Target, a TfoX N-terminal domain-containing protein from Actinomycetes: MDAAAFEDASRTLLKEHPGDERGRMLQSPGLKTSGAFYAFATGNDLVVKLPAARVVELIEAGTGRPCAPRAGRPMRQWVRLTPADAELRLAYPAEAREFVTGLAAW

Starting binder, an 87-residue minibinder: NEEDEEAFDPDNASPKELKIHVTAAMRALEKRDKDKALVKKIAKEVAELIRKGDKDNLEAAYMKLVRRTGATYKEVRKEARKVKAEQ

Predicted starting complex, target first:
Amino acid sequence: MDAAAFEDASRTLLKEHPGDERGRMLQSPGLKTSGAFYAFATGNDLVVKLPAARVVELIEAGTGRPCAPRAGRPMRQWVRLTPADAELRLAYPAEAREFVTGLAAW
Amino acid sequence: NEEDEEAFDPDNASPKELKIHVTAAMRALEKRDKDKALVKKIAKEVAELIRKGDKDNLEAAYMKLVRRTGATYKEVRKEARKVKAEQ
Repeated sequence: MDAAAFEDASRTLLKEHPGDERGRMLQSPGLKTSGAFYAFATGNDLVVKLPAARVVELIEAGTGRPCAPRAGRPMRQWVRLTPADAELRLAYPAEAREFVTGLAAW
Repeated sequence: NEEDEEAFDPDNASPKELKIHVTAAMRALEKRDKDKALVKKIAKEVAELIRKGDKDNLEAAYMKLVRRTGATYKEVRKEARKVKAEQ
């Protein structure tokens, strides 16, 4: 997903959620809710925070790829995606936002 | 198994441990990355993330720093021990 596609998705999500903000996760453009990043774009990837079972599901389906430190274990709740269409480029960040919002409730 | 026992696990780390390892990963990036202007921008972002202390943001920062640095987990862990000893 290129920068223009991420910007389009971001504009839509920020309209739907006026309290959310743009941010930079170490120079990568991203979206935050209540100060917590839930999505950012790096290279051609969309990176989102999702429940561990959902991350496993996406990787097993071949839809997502692991996010790992170079020599470390894959992150359990972050996944790299390359959504092919505008609907998916909105749906994944929206799902991530709902997950991150639920974490803040606790 | 040796790597598992020594490896830092950001998913289960306390915010305090995460801050130590993010600091260590940032130092490793400063030593290794040739793009000094970009590194300076990243360092400012890291300092802000550490000050705010949000665990999820620190996890994402740790992952990105280690992937960009090219440093081994052993290098970052050694630096983390130095950071811990300084505080």

The site on the target included an exposed stretch from Arg24 to Ser28, hydrophobic strand residues Phe37, Phe40 and Trp78, Lys49, and an arginine-rich loop from Cys67 to Arg76. The binder's second helix lay against target Leu26 and Gln27, its third helix crossed the strands, and its N-terminal loop reached target Met75 and Arg76.

All structures and binding changes described here were computed, not measured. Each design was built on the current lead, the best binder up to that point, and compared with it.

## Design 1: position 63

Predicted affinity after Met63→Leu was essentially unchanged. Leucine, in the third helix, rested against target Cys67 and Met75 as methionine had, suggesting that either hydrophobic side chain could serve. Met63 was kept.

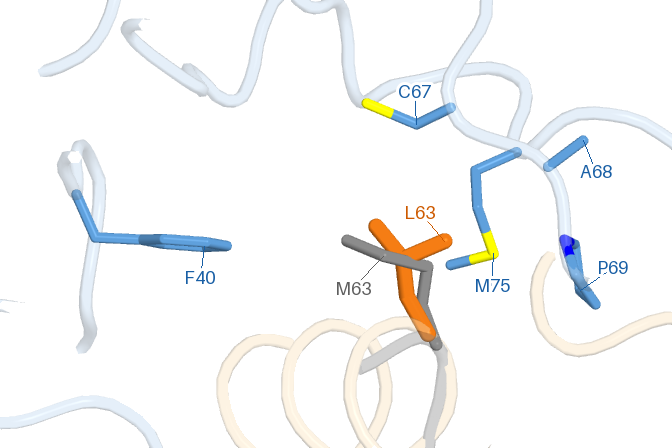
Met63→Leu near target Cys67 and Met75, with the old side chain gray, the new one orange and target residues blue. Each close-up shows one of several predicted models, with close polar atoms joined by dashes; the text goes by what most predictions agree on, which may be fewer bonds.

## Design 2: positions 11 and 61

Asp11→Asn/Ala61→Asn rendered the binder far less sticky in the model. Asp11 had lain against target Arg76 and hydrogen-bonded to its backbone, while Ala61 had grazed target Met25 and Leu26. The variant could not be placed reliably. Losing a negative charge near arginine, or crowding a hydrophobic spot with an amide, could have been responsible.

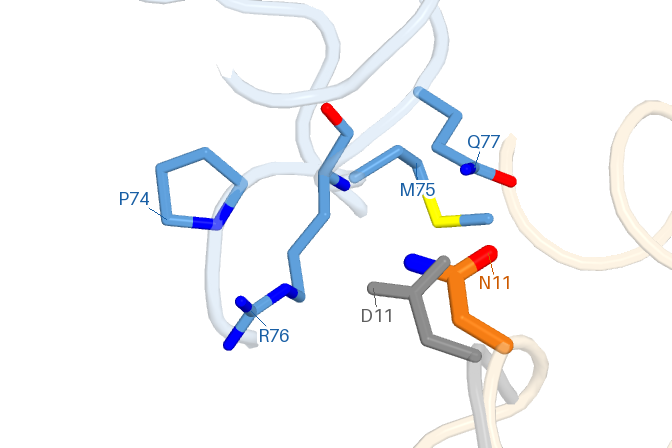
Asp11→Asn, overlaid on the earlier pose, near target Met75 and Arg76.

## Design 3: position 46

Val46→Phe yielded a binder predicted to match the current lead. Valine, in the second helix, had packed against target Leu26, which the larger ring only brushed. Binder Glu45 gained a salt bridge to target Arg24, but the extra bulk brought no apparent benefit and was not kept.

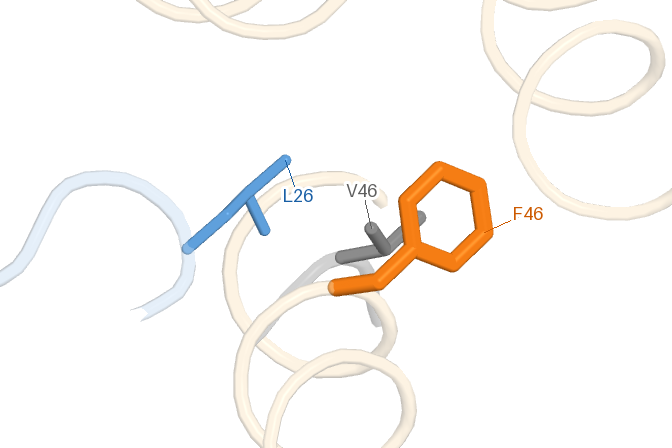
Val46→Phe beside target Leu26.

## Design 4: positions 42 and 73

Carrying Ile42→Lys/Tyr73→Leu, the binder was expected to be much weaker. Ile42 had covered target Leu26, and Tyr73, in the fourth helix, had touched target Ala71. No dependable pose emerged. A charge beside Leu26 was a plausible cause, though it was not tested separately.

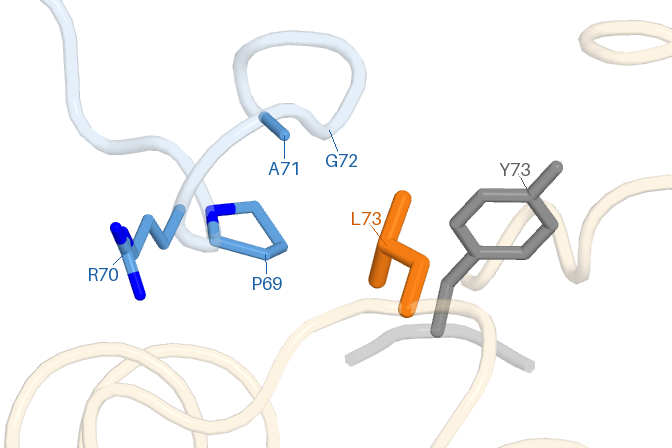
Tyr73→Leu near target Arg70 and Ala71.

## Design 5: position 60

In a word, the prediction for Ala60→Ser was worse. The third helix's Ala60 had nestled among target Met25, Phe40 and Trp78, and with serine the binding arrangement became uncertain. Burying a hydroxyl without a hydrogen-bond partner is costly, which probably explained why so small a change mattered.

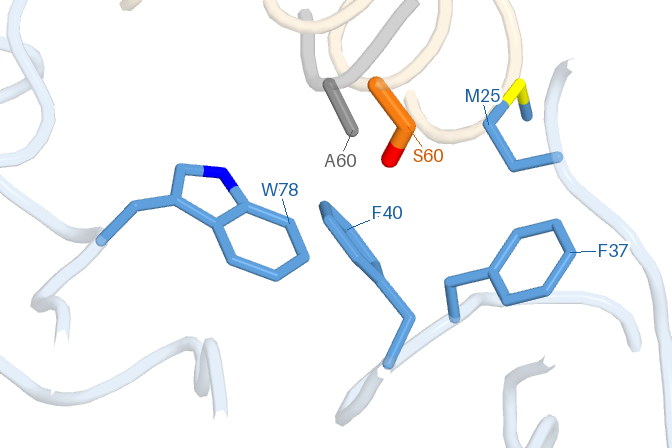
Ala60→Ser among target Met25, Phe37, Phe40 and Trp78.

## Design 6: position 66

Computed affinity improved after Val66→Thr. Valine, late in the third helix, had packed against target Pro69, whereas threonine hydrogen-bonded to the backbone of target Arg70. Threonine keeps valine's branched shape while adding a hydroxyl, and here that hydroxyl appeared to have a partner. Although binder Glu59 lost its salt bridge to target Lys49, this design became the current lead.

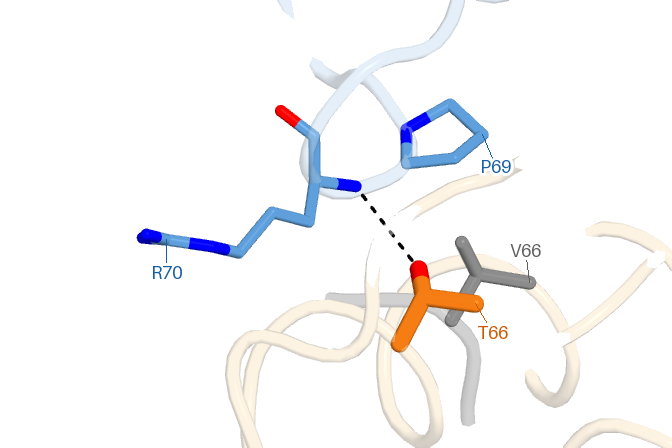
Val66→Thr beside target Pro69 and Arg70.

## Design 7: positions 45 and 61

Glu45→Gln/Ala61→Gly made the modelled binder much less sticky. Glu45 had hydrogen-bonded to the backbone of target Leu26 and Gln27 and to the Gln27 side chain, while Ala61 had made only glancing contact. The variant had no trustworthy pose. Glutamine may have been a poorer hydrogen-bond acceptor, or glycine may have loosened the third helix.

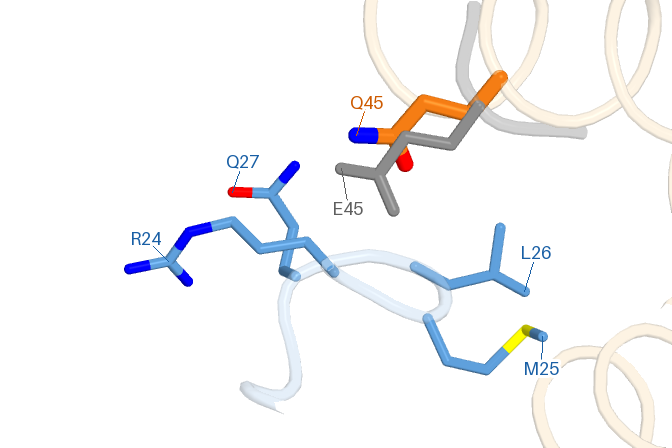
Glu45→Gln beside target Arg24, Met25, Leu26 and Gln27.

## Design 8: position 9

Asp9→Ser gave a looser binder in the prediction. In the current lead, this loop aspartate formed a salt bridge with target Arg76, while serine merely skimmed target Arg73. The lost charge pair was the likely cost in this background, and Asp9 stayed.

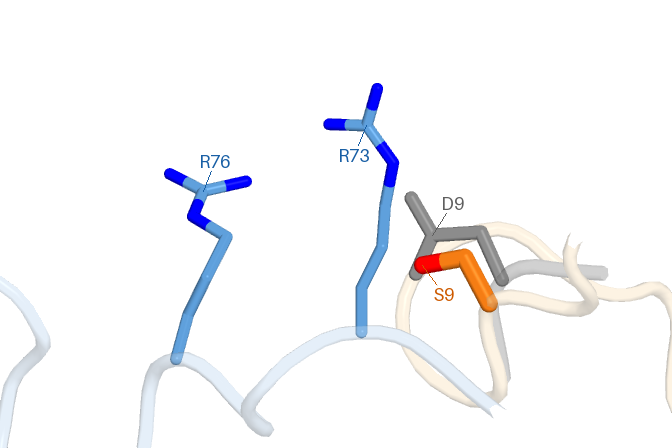
Asp9→Ser near target Arg73 and Arg76.

## Design 9: positions 46 and 59

With Val46→Ser/Glu59→Tyr, the binder was predicted to be far weaker. Val46 had packed on target Leu26, and Glu59 had been in light contact with target Met75 and Trp78. No convincing complex formed in the model. Serine removed hydrophobic cover and tyrosine replaced a charge with bulk, so either could have contributed.

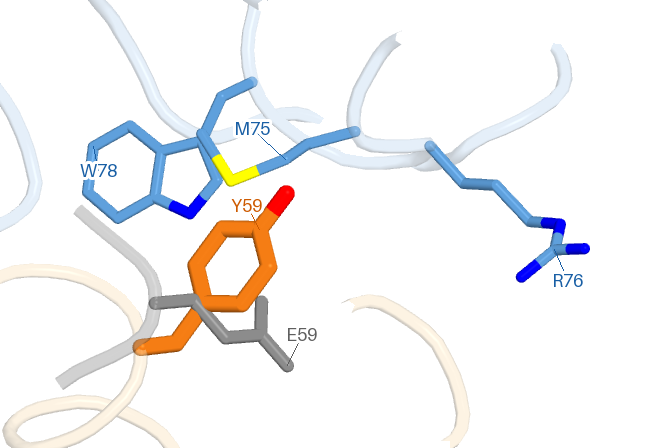
Glu59→Tyr, overlaid on the earlier pose, near target Met75, Arg76 and Trp78.

## Design 10: positions 64 and 67

The computed verdict on Lys64→Gly/Arg67→Met was neutral. Lys64 had packed against target Met25, Leu26 and Phe40 and hydrogen-bonded to Ser28 and nearby backbone, nearly all of which glycine gave up. Arg67 had bonded to the backbone of target Ala68 but sat near the like-charged Arg80, whereas methionine packed against target Cys67 and Arg80.

The pose shifted, and binder Glu59 regained its salt bridge to target Lys49. This and reduced repulsion may have offset the losses. Neither change was kept.

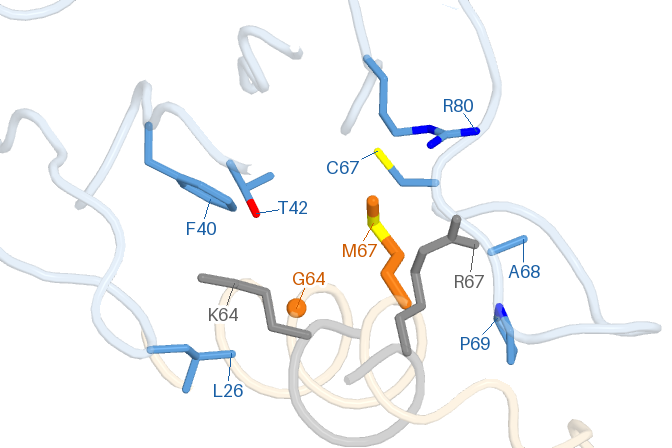
Lys64→Gly/Arg67→Met near target Leu26, Phe40, Cys67 and Arg80.

## Design 11: positions 42 and 63

Predicted affinity fell after Ile42→Met/Met63→Gln. Methionine at 42 still packed against target Leu26. Met63 had spanned target Cys67, Ala68, Pro69 and Met75, but glutamine retained just Cys67 and Met75. A polar amide probably suited that patch poorly, although the change at 42 could have shared the blame.

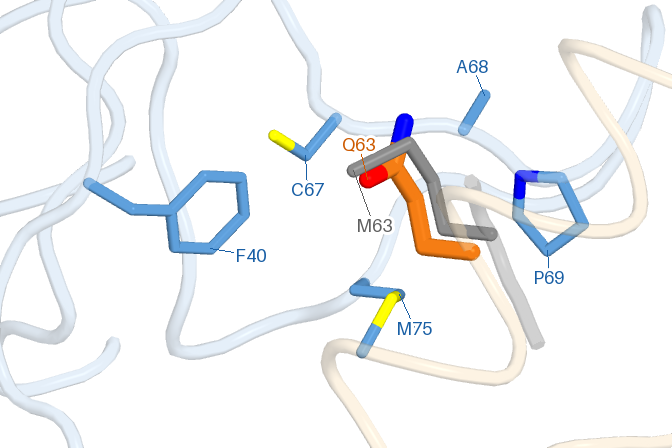
Met63→Gln near target Cys67, Ala68, Pro69 and Met75.

## Design 12: positions 12 and 49

Asn12→Asp/Leu49→Ile rendered the binder stickier in the model. Asn12, in the N-terminal loop, had hardly reached target Arg76, but aspartate formed a salt bridge with it. In the second helix, isoleucine packed against target Met25, which leucine had only grazed. Binder Glu59 also paired with target Lys49 again. Charge pairing and closer packing could both have helped, and the two changes entered the current lead together.

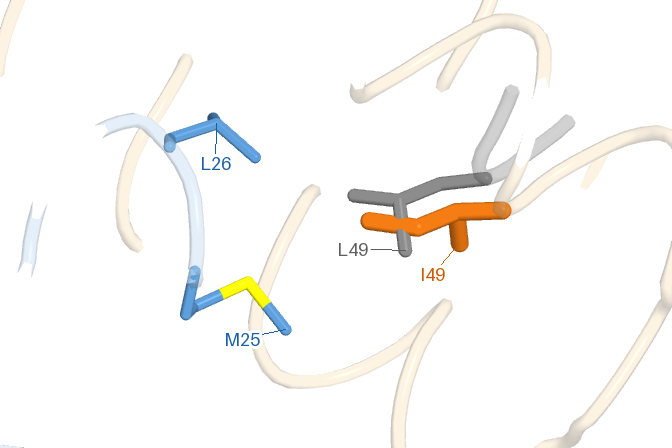
Leu49→Ile beside target Met25 and Leu26.

## Design 13: positions 41 and 73

Lys41→Met/Tyr73→Glu yielded a binder computed to be equivalent to the current lead. Methionine lay against target Gln27 as lysine had, while glutamate lost most of tyrosine's contact with target Ala71. Neither the charge at 41 nor the ring at 73 seemed essential, but the lead stayed as it was.

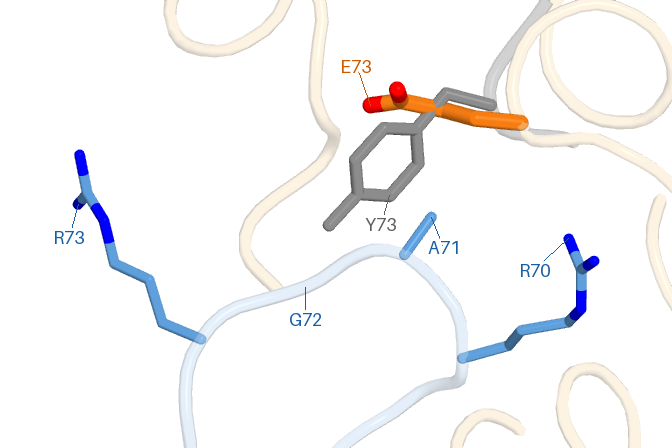
Tyr73→Glu near target Arg70 and Ala71.

## Design 14: positions 45 and 56

Carrying Glu45→Ile/Asp56→Tyr, the binder was expected to be far weaker. Isoleucine could not reproduce Glu45's hydrogen bonds to target Leu26 and Gln27, and made no lasting contact. Tyrosine, in the third helix, packed against target Ala36, Lys49, Val100 and Leu103 but forfeited Asp56's salt bridge to Lys49. The pose moved, and the added packing apparently could not replace the polar anchors.

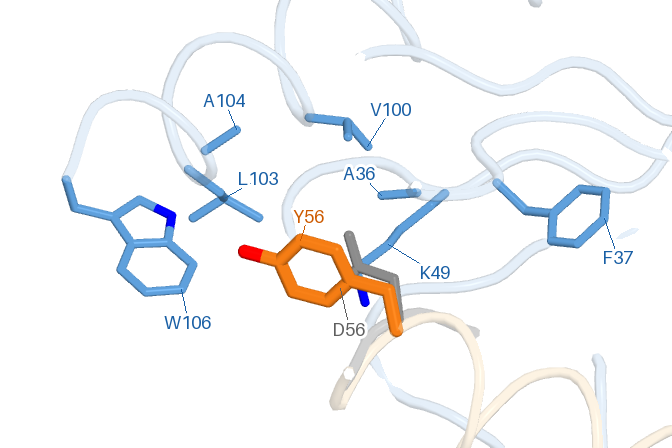
Asp56→Tyr near target Ala36, Lys49, Val100 and Leu103.

## Design 15: positions 9 and 72

Summed up in a word, the prediction for Asp9→Ser/Thr72→Glu was better. Asp9 had by then only brushed target Arg76, and serine made no persistent contact. Thr72, in a loop, had not engaged the target, while glutamate just reached target Arg70.

These contacts did not explain the gain well. Asp9→Ser alone had been unfavorable earlier, but Asp12 now paired with Arg76, perhaps making Asp9 dispensable, and Glu72 may have added longer-range attraction. This design became the current lead.

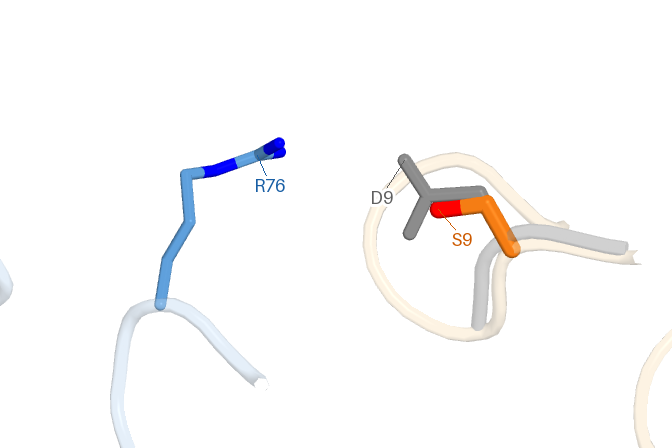
Asp9→Ser near target Arg76.

## Design 16: positions 11 and 41

Modelled affinity was reduced after Asp11→Glu/Lys41→Glu. Glu11 kept aspartate's contacts with target Met75 and Arg76 and added a hydrogen bond to the backbone of Gln77. Glu41 largely lost lysine's packing against target Gln27. Binder Pro10 also left target Pro69, and binder Ile42 slid from target Leu26 to Gln27, so lost packing may have outweighed the new bond.

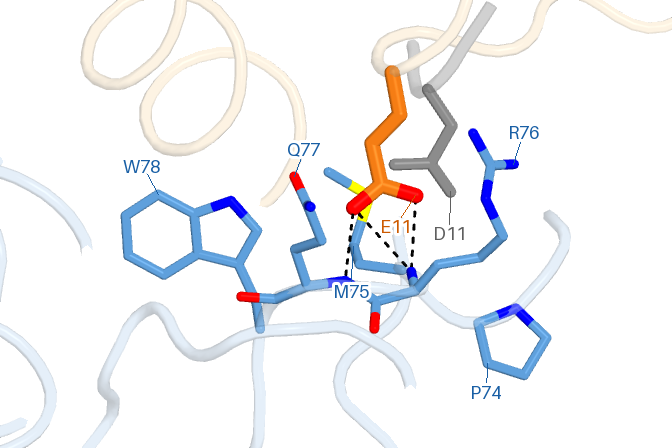
Asp11→Glu near target Met75, Arg76 and Gln77.

## Design 17: position 54

Asp54→Asn left the binder no more or less sticky in the prediction. Both side chains rested against target Ala36 from the loop before the third helix, suggesting that charge mattered little there. Asp54 was retained.

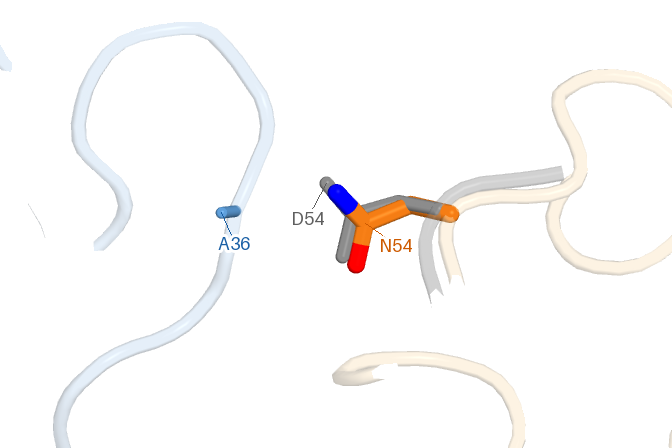
Asp54→Asn beside target Ala36.

## Design 18: positions 57 and 67

Asn57→Asp/Arg67→Tyr yielded a much looser binder by computation. Asn57, in the third helix, had hydrogen-bonded to the backbone of target Gly35 and Phe37, whereas aspartate, lacking the amide donor, lay against target Met25 instead. Tyrosine packed on target Arg80 but lost Arg67's bond to the Ala68 backbone. Since Arg67 had been replaced in Design 10 without net predicted loss, Asn57 was the likelier cause, though neither change was isolated.

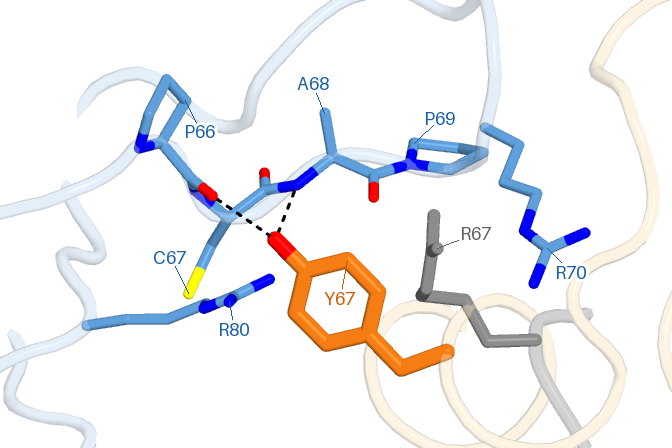
Arg67→Tyr near target Ala68, Arg70 and Arg80.

## The resulting binder

The best design overall was Design 15: NEEDEEAFSPDDASPKELKIHVTAAMRALEKRDKDKALVKKIAKEVAEIIRKGDKDNLEAAYMKLTRRTGAEYKEVRKEARKVKAEQ

It carried Asp9→Ser/Asn12→Asp/Leu49→Ile/Val66→Thr/Thr72→Glu. It was predicted to bind far better than the starting binder, with a confidently modelled interface.

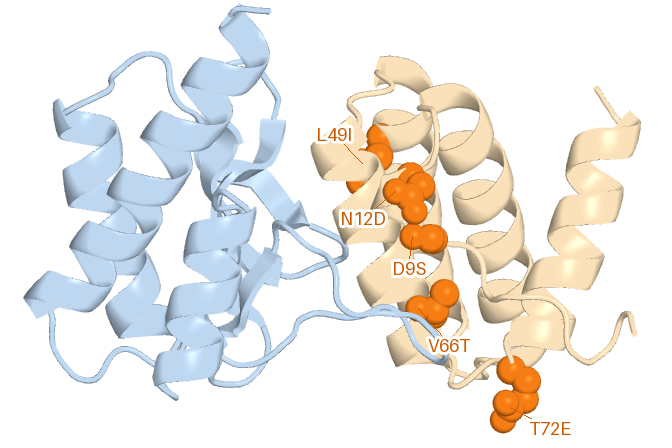
The final complex, with the target pale blue, the binder pale orange and side chains that differ from the start as orange spheres.

## What this target wants

The predictions favored a hydrophobic center: binder Ala60 among target Met25, Phe40 and Trp78, methionine or leucine at 63 against target Cys67 and Met75, and nonpolar residues at 42, 46 and 49 over target Leu26 and Met25.

Around it, they favored hydrogen bonds to the target's backbone from binder Asp11, Glu45, Asn57 and Thr66. Acidic partners suited the target's positive charges, with binder Asp12 at target Arg76, and binder Asp56 and Glu59 at target Lys49. Binder positions 54 and 73 looked more tolerant, and Lys64 and Arg67 could be replaced together.

The predictions disfavored serine at 60, designs with polar residues at 42, 46 or 63, and designs that replaced Asp11, Glu45, Asp56, Asn57 or Ala61. Apart from position 60, these warnings came from paired changes and were less certain for any one residue. Overall, the modelled target rewarded snug nonpolar packing, with polar groups placed where a partner was available.